# An antibody Fv against a Herbiconiux ricin B lectin domain-containing protein

This site on a ricin B lectin domain-containing protein from Herbiconiux poses a problem of mixed chemistry. Its strands place hydrophobic side chains among small polar groups and arginines, so a binder has to cover nonpolar surface while compensating the polar groups it takes out of water.

Target sequence: MSQLTSLDRLPWRHGDRTHYEHGGQRYFLAASNGTTWVLGDGDTGRTLAILRVDENQGTQHWTLRGPAHDLSGESWLLLLAAV

Starting antibody: VH: EVQLVESGGGLVQPGGSLRLSCAASGYTFTDYYINWVRQAPGKGLEWVGWIYPGDGDTTYAADFKRRFTFSLDTSKSTAYLQMNSLRAEDTAVYYCAKDLLPGIEGAPIFDVWGQGTLVTVSS VL: DIQLTQSPSSLSASVGDRVTITCSASQDVYFGLNWYQQKPGKAPKVLIYFIEDLLSGVPSRFSGSGSGTDFTLTISSLQPEDFATYYCQQFDEYPVTFGQGTKVEIK

Predicted structure:
Amino acid sequence: MSQLTSLDRLPWRHGDRTHYEHGGQRYFLAASNGTTWVLGDGDTGRTLAILRVDENQGTQHWTLRGPAHDLSGESWLLLLAAV
Amino acid sequence: EVQLVESGGGLVQPGGSLRLSCAASGYTFTDYYINWVRQAPGKGLEWVGWIYPGDGDTTYAADFKRRFTFSLDTSKSTAYLQMNSLRAEDTAVYYCAKDLLPGIEGAPIFDVWGQGTLVTVSS
Amino acid sequence: DIQLTQSPSSLSASVGDRVTITCSASQDVYFGLNWYQQKPGKAPKVLIYFIEDLLSGVPSRFSGSGSGTDFTLTISSLQPEDFATYYCQQFDEYPVTFGQGTKVEIK
């Protein structure tokens, strides 16, 4: 199981997923489409939040939104690290 | 060519039982949740629950927990809905539907539906 | 339970019109809001999921937006094949629930 800090890219094909650990918790990221990913609990499979990118003129804006998460920024890795 | 086909609907008396089938083809049956959704004539949609063919786990809407049971025959790529103690208000078209994303609990997005099977509960 | 209320319950419109349908939730919905189209005698089909994501193959005249408790499906230029009933659906919490539907008819 990879640590979050060792991920260098997001899964990109529909239904592909990457599993990782962060803060003693197991997670997965699953690609939905080119701009949306599901962040899930690696043990239960439950959806925790949605990671989304919006790109305007080469600038990426990321959001991570769910009942326990309402984060935004320019780095998906930093958003996932704050989970 | 992903396809779901419901069958087993028909006329049944109040208090009776009926088993519906949902035969799946064109995809890996054990990878995706199967949801059951019903629609009373002229009415909207109501979620009944889901079963995950990967491990057999289930979740039911509260109104159905005591009377409805999901099951599987993975060798036939088929999900079943057993309905007991049927009432007039159970009259509806029953659909099965596949989730869009494989193996994600709590993301019901129904991308493939069957054509539905009509259950009529009447004296 | 999260109750979804659609507005209007029905509408009449002409081909080429911009159509807006709203879905109001009884509590915040953070990501799990989908839109379905259903024609008479047919199963529903999903158009939009995760509030604003278009399913592959759905025409770009359909769009979704919203946050909090208020969500919108927009058809930018109504086509003859768009006359149908539209449902919103949430899955932020169990049970999964649907709006009561909005019927879009030809004027």

All structures here are predictions, and every shift in binding is a computational assessment of them, with nothing measured. Numbering is sequential along each chain and follows no antibody convention.

At the start, heavy-chain CDR-H3 reaches from target His14 across Phe28 and Val38 to the Gly45 loop. Light-chain CDR-L1 covers target Gly66 and Pro67, while CDR-L2 meets Asn33, Thr36 and Arg52.

## CDR-H3 and the light-chain loops

Step 1, heavy-chain Leu101His + light-chain Val96Ala, is expected to enhance affinity. In CDR-H3, Leu101 rests against target Ser32. Histidine keeps that contact, hydrogen-bonds to the serine and also lies against target His14, so a polar ring seems to suit this patch. Light-chain position 96, in CDR-L3, has no stable target contact in either form. Histidine is therefore the likelier contributor, though the changes are not separated. Both enter the parent sequence, the design on which further changes are made.

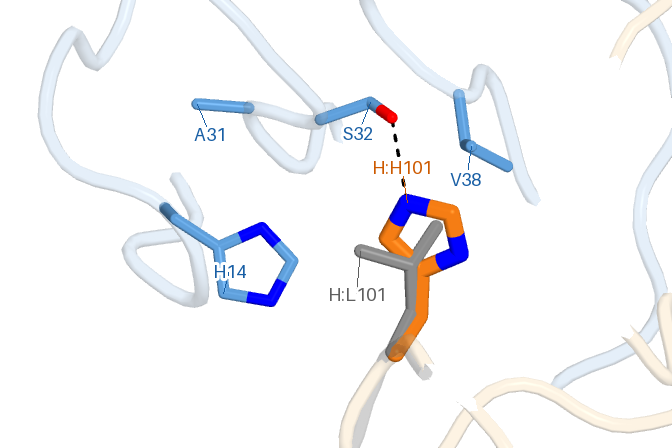
Heavy-chain Leu101His beside target His14 and Ser32, with the old side chain gray, the new one orange and target residues blue. Only one of the repeated predictions is pictured each time, with dashes for its possible hydrogen bonds; the description keeps to bonds found in a majority of the models.

In step 2, heavy-chain His101Leu + heavy-chain Glu105Ala + light-chain Glu52Asp sends computed binding sharply down. Leucine gives up the contacts histidine added. Ala105 keeps a backbone hydrogen bond to target Gly45 but loses the one to Thr47 and the salt bridge to Arg46. The shorter light-chain Asp52 still pairs with target Arg52. The penalty cannot be assigned to any one change.

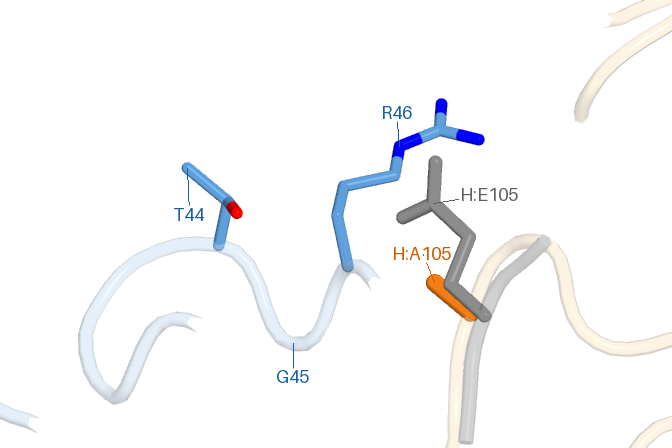
Heavy-chain Glu105Ala near target Thr44, Gly45 and Arg46.

Step 3, heavy-chain His101Gln + light-chain Tyr30Arg, is strongly disfavored by the calculation. The variant has no reliable modelled placement, so its contacts are unknown. It lacks both the ring that meets target His14 and Ser32 and the CDR-L1 ring covering target Gly66 and Pro67. Flexible polar side chains may replace these flat surfaces poorly.

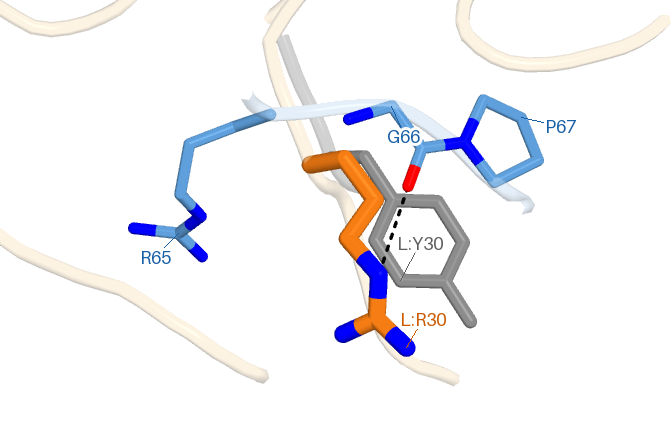
Light-chain Tyr30Arg beside target Arg65, Gly66 and Pro67.

For step 4, heavy-chain Pro102Arg, the predicted effect is negative. Proline sits against target Gly15 and makes a backbone hydrogen bond to Arg17. Arginine retains the bond but loses the packing and brings a positive charge close to Arg17. Heavy-chain Leu100 also loses its hydrogen bond to target His14, and heavy-chain His101 its packing there. Repulsion and a less constrained loop are both plausible causes.

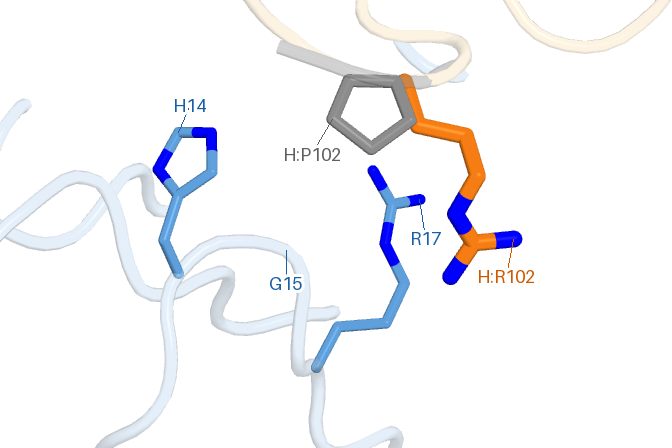
Heavy-chain Pro102Arg with target His14, Gly15 and Arg17.

## Around target Val38 and Ser32

Step 5, light-chain Phe50Val, is expected to give a much weaker binder. This CDR-L2 phenylalanine spans target Thr36, Val38 and Ile50, with a backbone hydrogen bond to Arg52. With valine, no dependable binding arrangement emerges. Valine is hydrophobic too, but probably too short to cover the same surface.

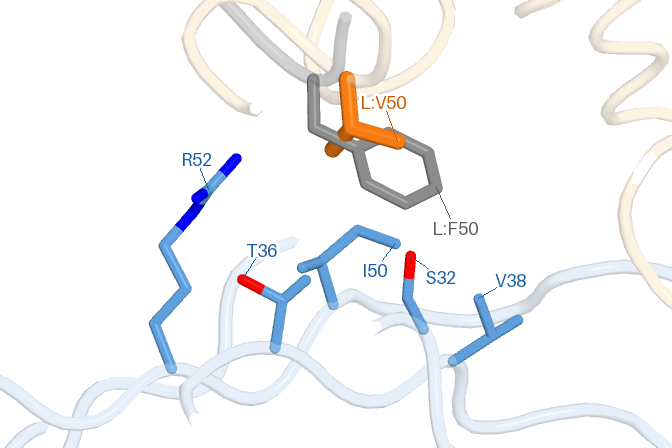
Light-chain Phe50Val among target Thr36, Val38, Ile50 and Arg52.

Heavy-chain Ile104Trp + light-chain Tyr94Asp, step 6, is expected to reduce affinity greatly. Ile104 fits against target Phe28 and Val38. Tryptophan keeps Val38 and hydrogen-bonds to Thr47 but leaves Phe28, and heavy-chain Glu105 loses its backbone bond to target Gly45. In CDR-L3, Asp94 forms a salt bridge with target Arg46, which tyrosine only grazes. The new polar contacts apparently fail to offset a disturbed CDR-H3 fit.

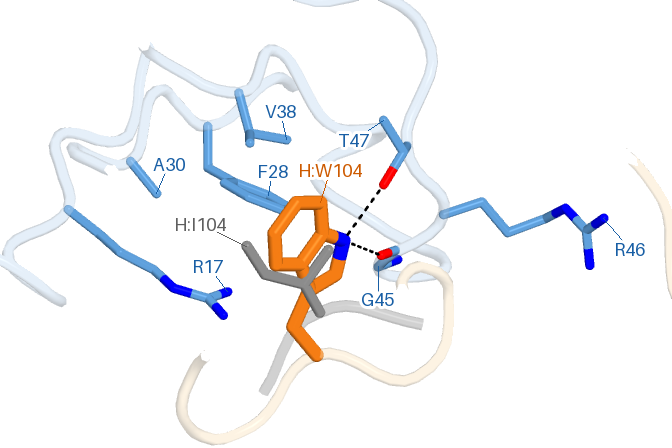
Heavy-chain Ile104Trp near target Phe28, Val38, Gly45 and Thr47.

With heavy-chain His101Ala + Gly103Ser in step 7, computed binding falls steeply. Alanine has no lasting contact where histidine meets target His14 and Ser32. Serine turns glycine's glancing contact with target Arg17 into a hydrogen bond. However, heavy-chain Ile104 shifts from target Phe28 and Val38 to Gly45, which loses its backbone bond to heavy-chain Glu105. Either change could be behind this apparent rearrangement.

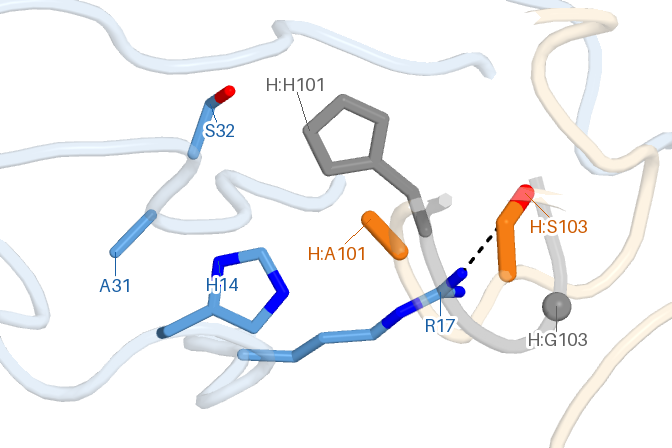
Heavy-chain His101Ala + Gly103Ser with target His14, Arg17 and Ser32.

Step 8 makes heavy-chain His101Tyr + light-chain Tyr49Thr, and the predicted effect is strongly negative. Tyr101 reproduces histidine's contacts, but CDR-H3 loses the backbone bond to target His14 and its packing against Gly15 and Val38. In the light-chain framework, the short Thr49 drops tyrosine's hydrogen bond to target Asn33, although light-chain Asp53 gains packing against target Thr36. The larger ring may displace the loop, the lost framework bond may matter, or both.

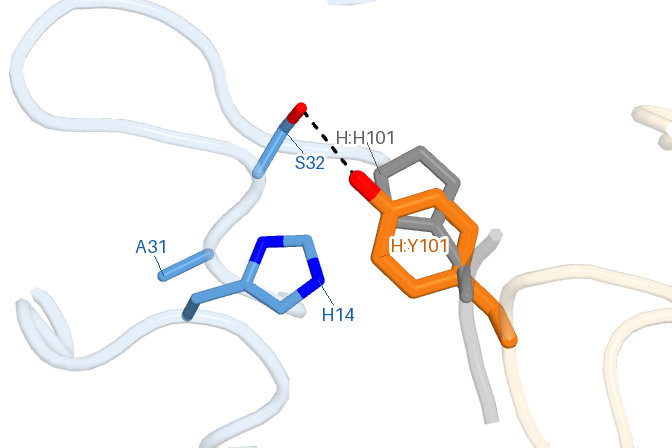
Heavy-chain His101Tyr beside target His14, Ala31 and Ser32.

Step 9, heavy-chain Gly103Asp + heavy-chain Ile104Tyr + light-chain Tyr30Arg, is heavily disfavored by the calculation. The complex is too uncertain to read contacts from. Aspartate could in principle pair with target Arg17, but the variant also sacrifices glycine's backbone freedom, adds bulk by target Phe28 and Val38, and removes the ring over Gly66 and Pro67.

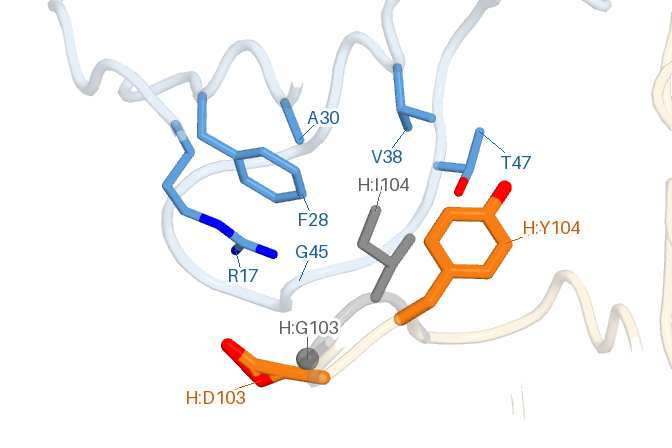
Heavy-chain Ile104Tyr + Gly103Asp, laid onto the parent's pose, near target Arg17, Phe28 and Val38.

## The light chain at target Asn33 and Arg52

Light-chain Asp53Leu, step 10, lowers computed binding by a large margin. This CDR-L2 aspartate hydrogen-bonds to target Asn33 and Thr36 and forms a salt bridge with Arg52. Leucine merely leans on Thr36. The bonds from light-chain Tyr49 to target Asn33 and from light-chain Phe50 to target Arg52 disappear too. Since leucine has a similar shape, the carboxylate appears to be what organizes this network.

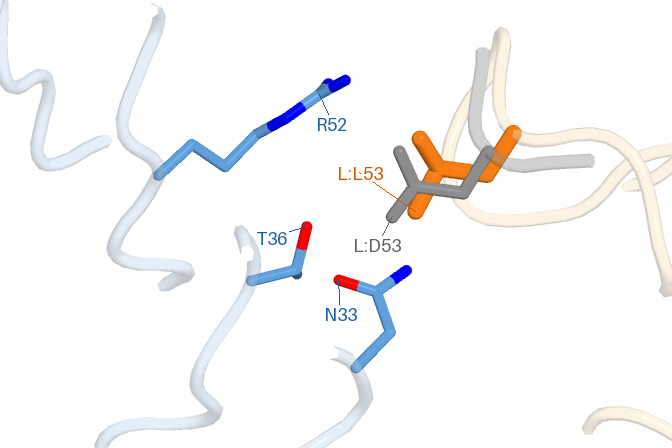
Light-chain Asp53Leu facing target Asn33, Thr36 and Arg52.

In step 11, light-chain Tyr49Lys + Asp53Lys + Tyr94Ala is expected to be a far weaker binder. Its position on the target is unresolved. Lysines replace both partners of target Asn33 and reverse a charge facing Arg52, plausibly causing repulsion. Removing Tyr94, which only brushes target Arg46, has an unknown share. The parent sequence is still that of step 1.

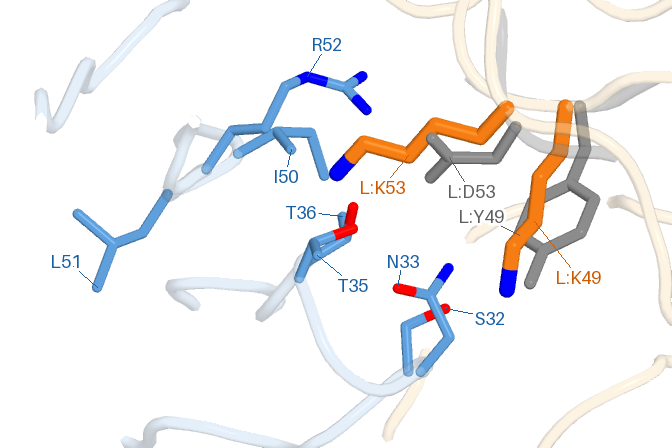
Light-chain Asp53Lys + Tyr49Lys, superimposed on the parent's pose, by target Asn33, Thr36 and Arg52.

## The target's Gly45 loop and the aromatic contacts

Step 12, heavy-chain Glu105Lys, is favored by the calculation. Lysine keeps the backbone hydrogen bond to target Gly45, but loses the bond to Thr47 and both the packing and salt bridge with Arg46. The contacts do not explain the gain. This variant becomes the parent sequence.

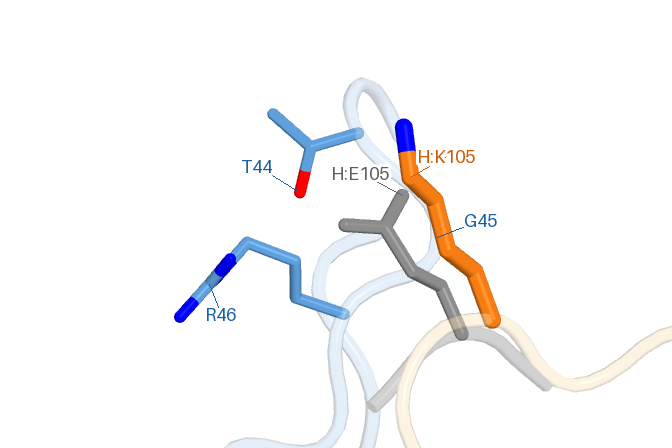
Heavy-chain Glu105Lys near target Thr44, Gly45 and Arg46.

With step 13, heavy-chain Leu100Phe + heavy-chain Ala107Val + light-chain Tyr30Phe, computed binding goes up. Phe100 retains leucine's packing and backbone bond at target His14. Val107, like alanine, only skims target Thr47, and Phe30 covers target Gly66 and Pro67 without needing tyrosine's hydroxyl. Heavy-chain Lys105 loses its backbone bond to target Gly45. With no new partners, more hydrophobic surface at existing contacts is a possible explanation. All three changes are carried forward, their separate effects unknown.

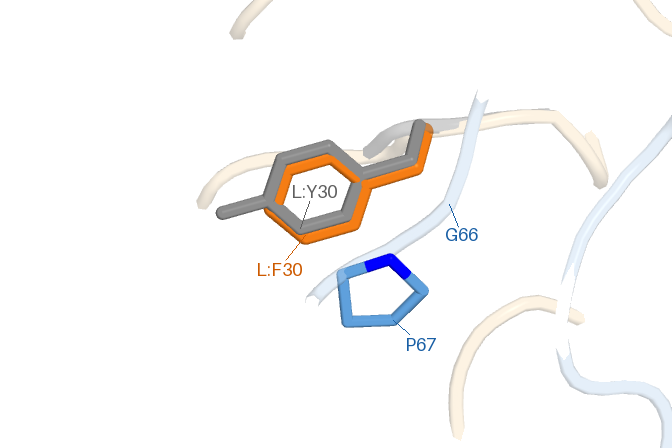
Light-chain Tyr30Phe against target Gly66 and Pro67.

Step 14, heavy-chain Phe100Ser + light-chain Phe50Trp + light-chain Asp53Val, is expected to reduce affinity severely. No trustworthy pose results. Serine removes the ring beside target His14, tryptophan may crowd target Val38 and Ile50, and valine removes the carboxylate facing target Arg52. Step 10 suggests that losing this carboxylate could be enough by itself.

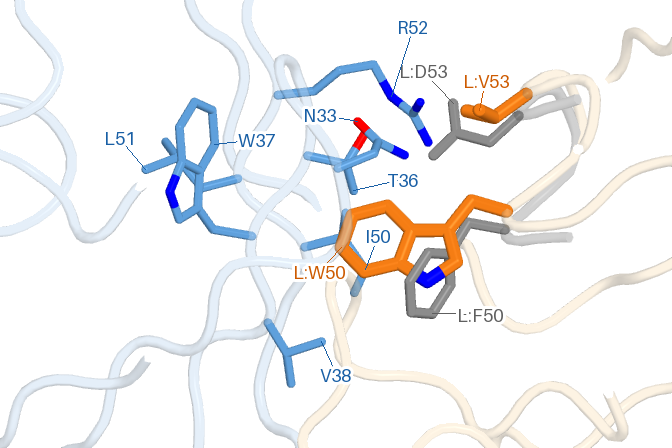
Light-chain Phe50Trp + Asp53Val, laid onto the parent's pose, with target Asn33, Thr36, Val38, Ile50 and Arg52.

Step 15 is heavy-chain Lys105Glu, and its predicted effect is negative. Lysine now only grazes target Gly45. Glutamate lightly touches Gly45 and Thr47 without recovering the Arg46 salt bridge, and light-chain Phe31 loses its packing against target Ala49. The preference agrees with step 12, though its cause remains unclear, and lysine stays.

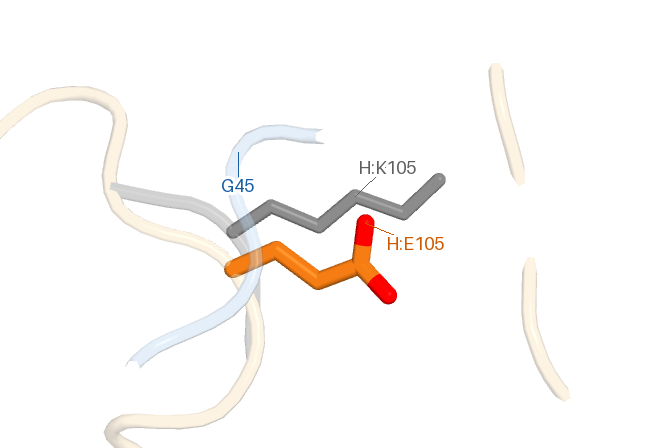
Heavy-chain Lys105Glu beside target Gly45.

## The whole interface

The best design comes from step 13. It has a confidently modelled interface and is expected to be a much stronger binder than the start. It carries heavy-chain Leu100Phe + Leu101His + Glu105Lys + Ala107Val and light-chain Tyr30Phe + Val96Ala.

Final antibody: VH: EVQLVESGGGLVQPGGSLRLSCAASGYTFTDYYINWVRQAPGKGLEWVGWIYPGDGDTTYAADFKRRFTFSLDTSKSTAYLQMNSLRAEDTAVYYCAKDFHPGIKGVPIFDVWGQGTLVTVSS VL: DIQLTQSPSSLSASVGDRVTITCSASQDVFFGLNWYQQKPGKAPKVLIYFIEDLLSGVPSRFSGSGSGTDFTLTISSLQPEDFATYYCQQFDEYPATFGQGTKVEIK

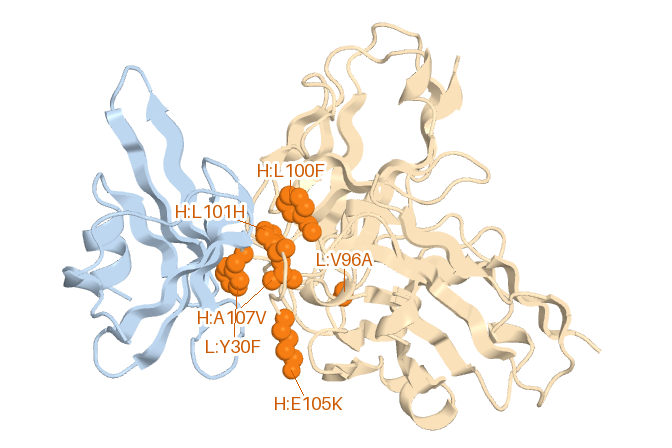
The final complex, with the target pale blue, the binder pale orange and side chains that differ from the start shown as orange spheres.

On the light chain, the predictions favor Phe50 over target Thr36, Val38 and Ile50, and the Asp53 carboxylate among target Asn33, Thr36 and Arg52. Single changes support both. With less direct evidence, they favor an aromatic ring at light-chain position 30 and Tyr49 as a hydrogen-bond partner. Light-chain Phe31 and Glu52 supply further packing and a salt bridge, but neither is tested alone.

On the heavy chain, the predictions favor Pro102 against target Gly15 and lysine over glutamate at position 105. Combined changes point to a hydrophobic residue at 100, histidine at 101 for target His14 and Ser32, glycine at 103, and isoleucine rather than a large aromatic at 104.

The calculations argue against shrinking light-chain Phe50, removing the charge of light-chain Asp53, or placing arginine beside target Arg17. They also caution against judging a change by one added salt bridge or hydrogen bond, since such gains can accompany lost CDR-H3 packing and weaker predicted binding.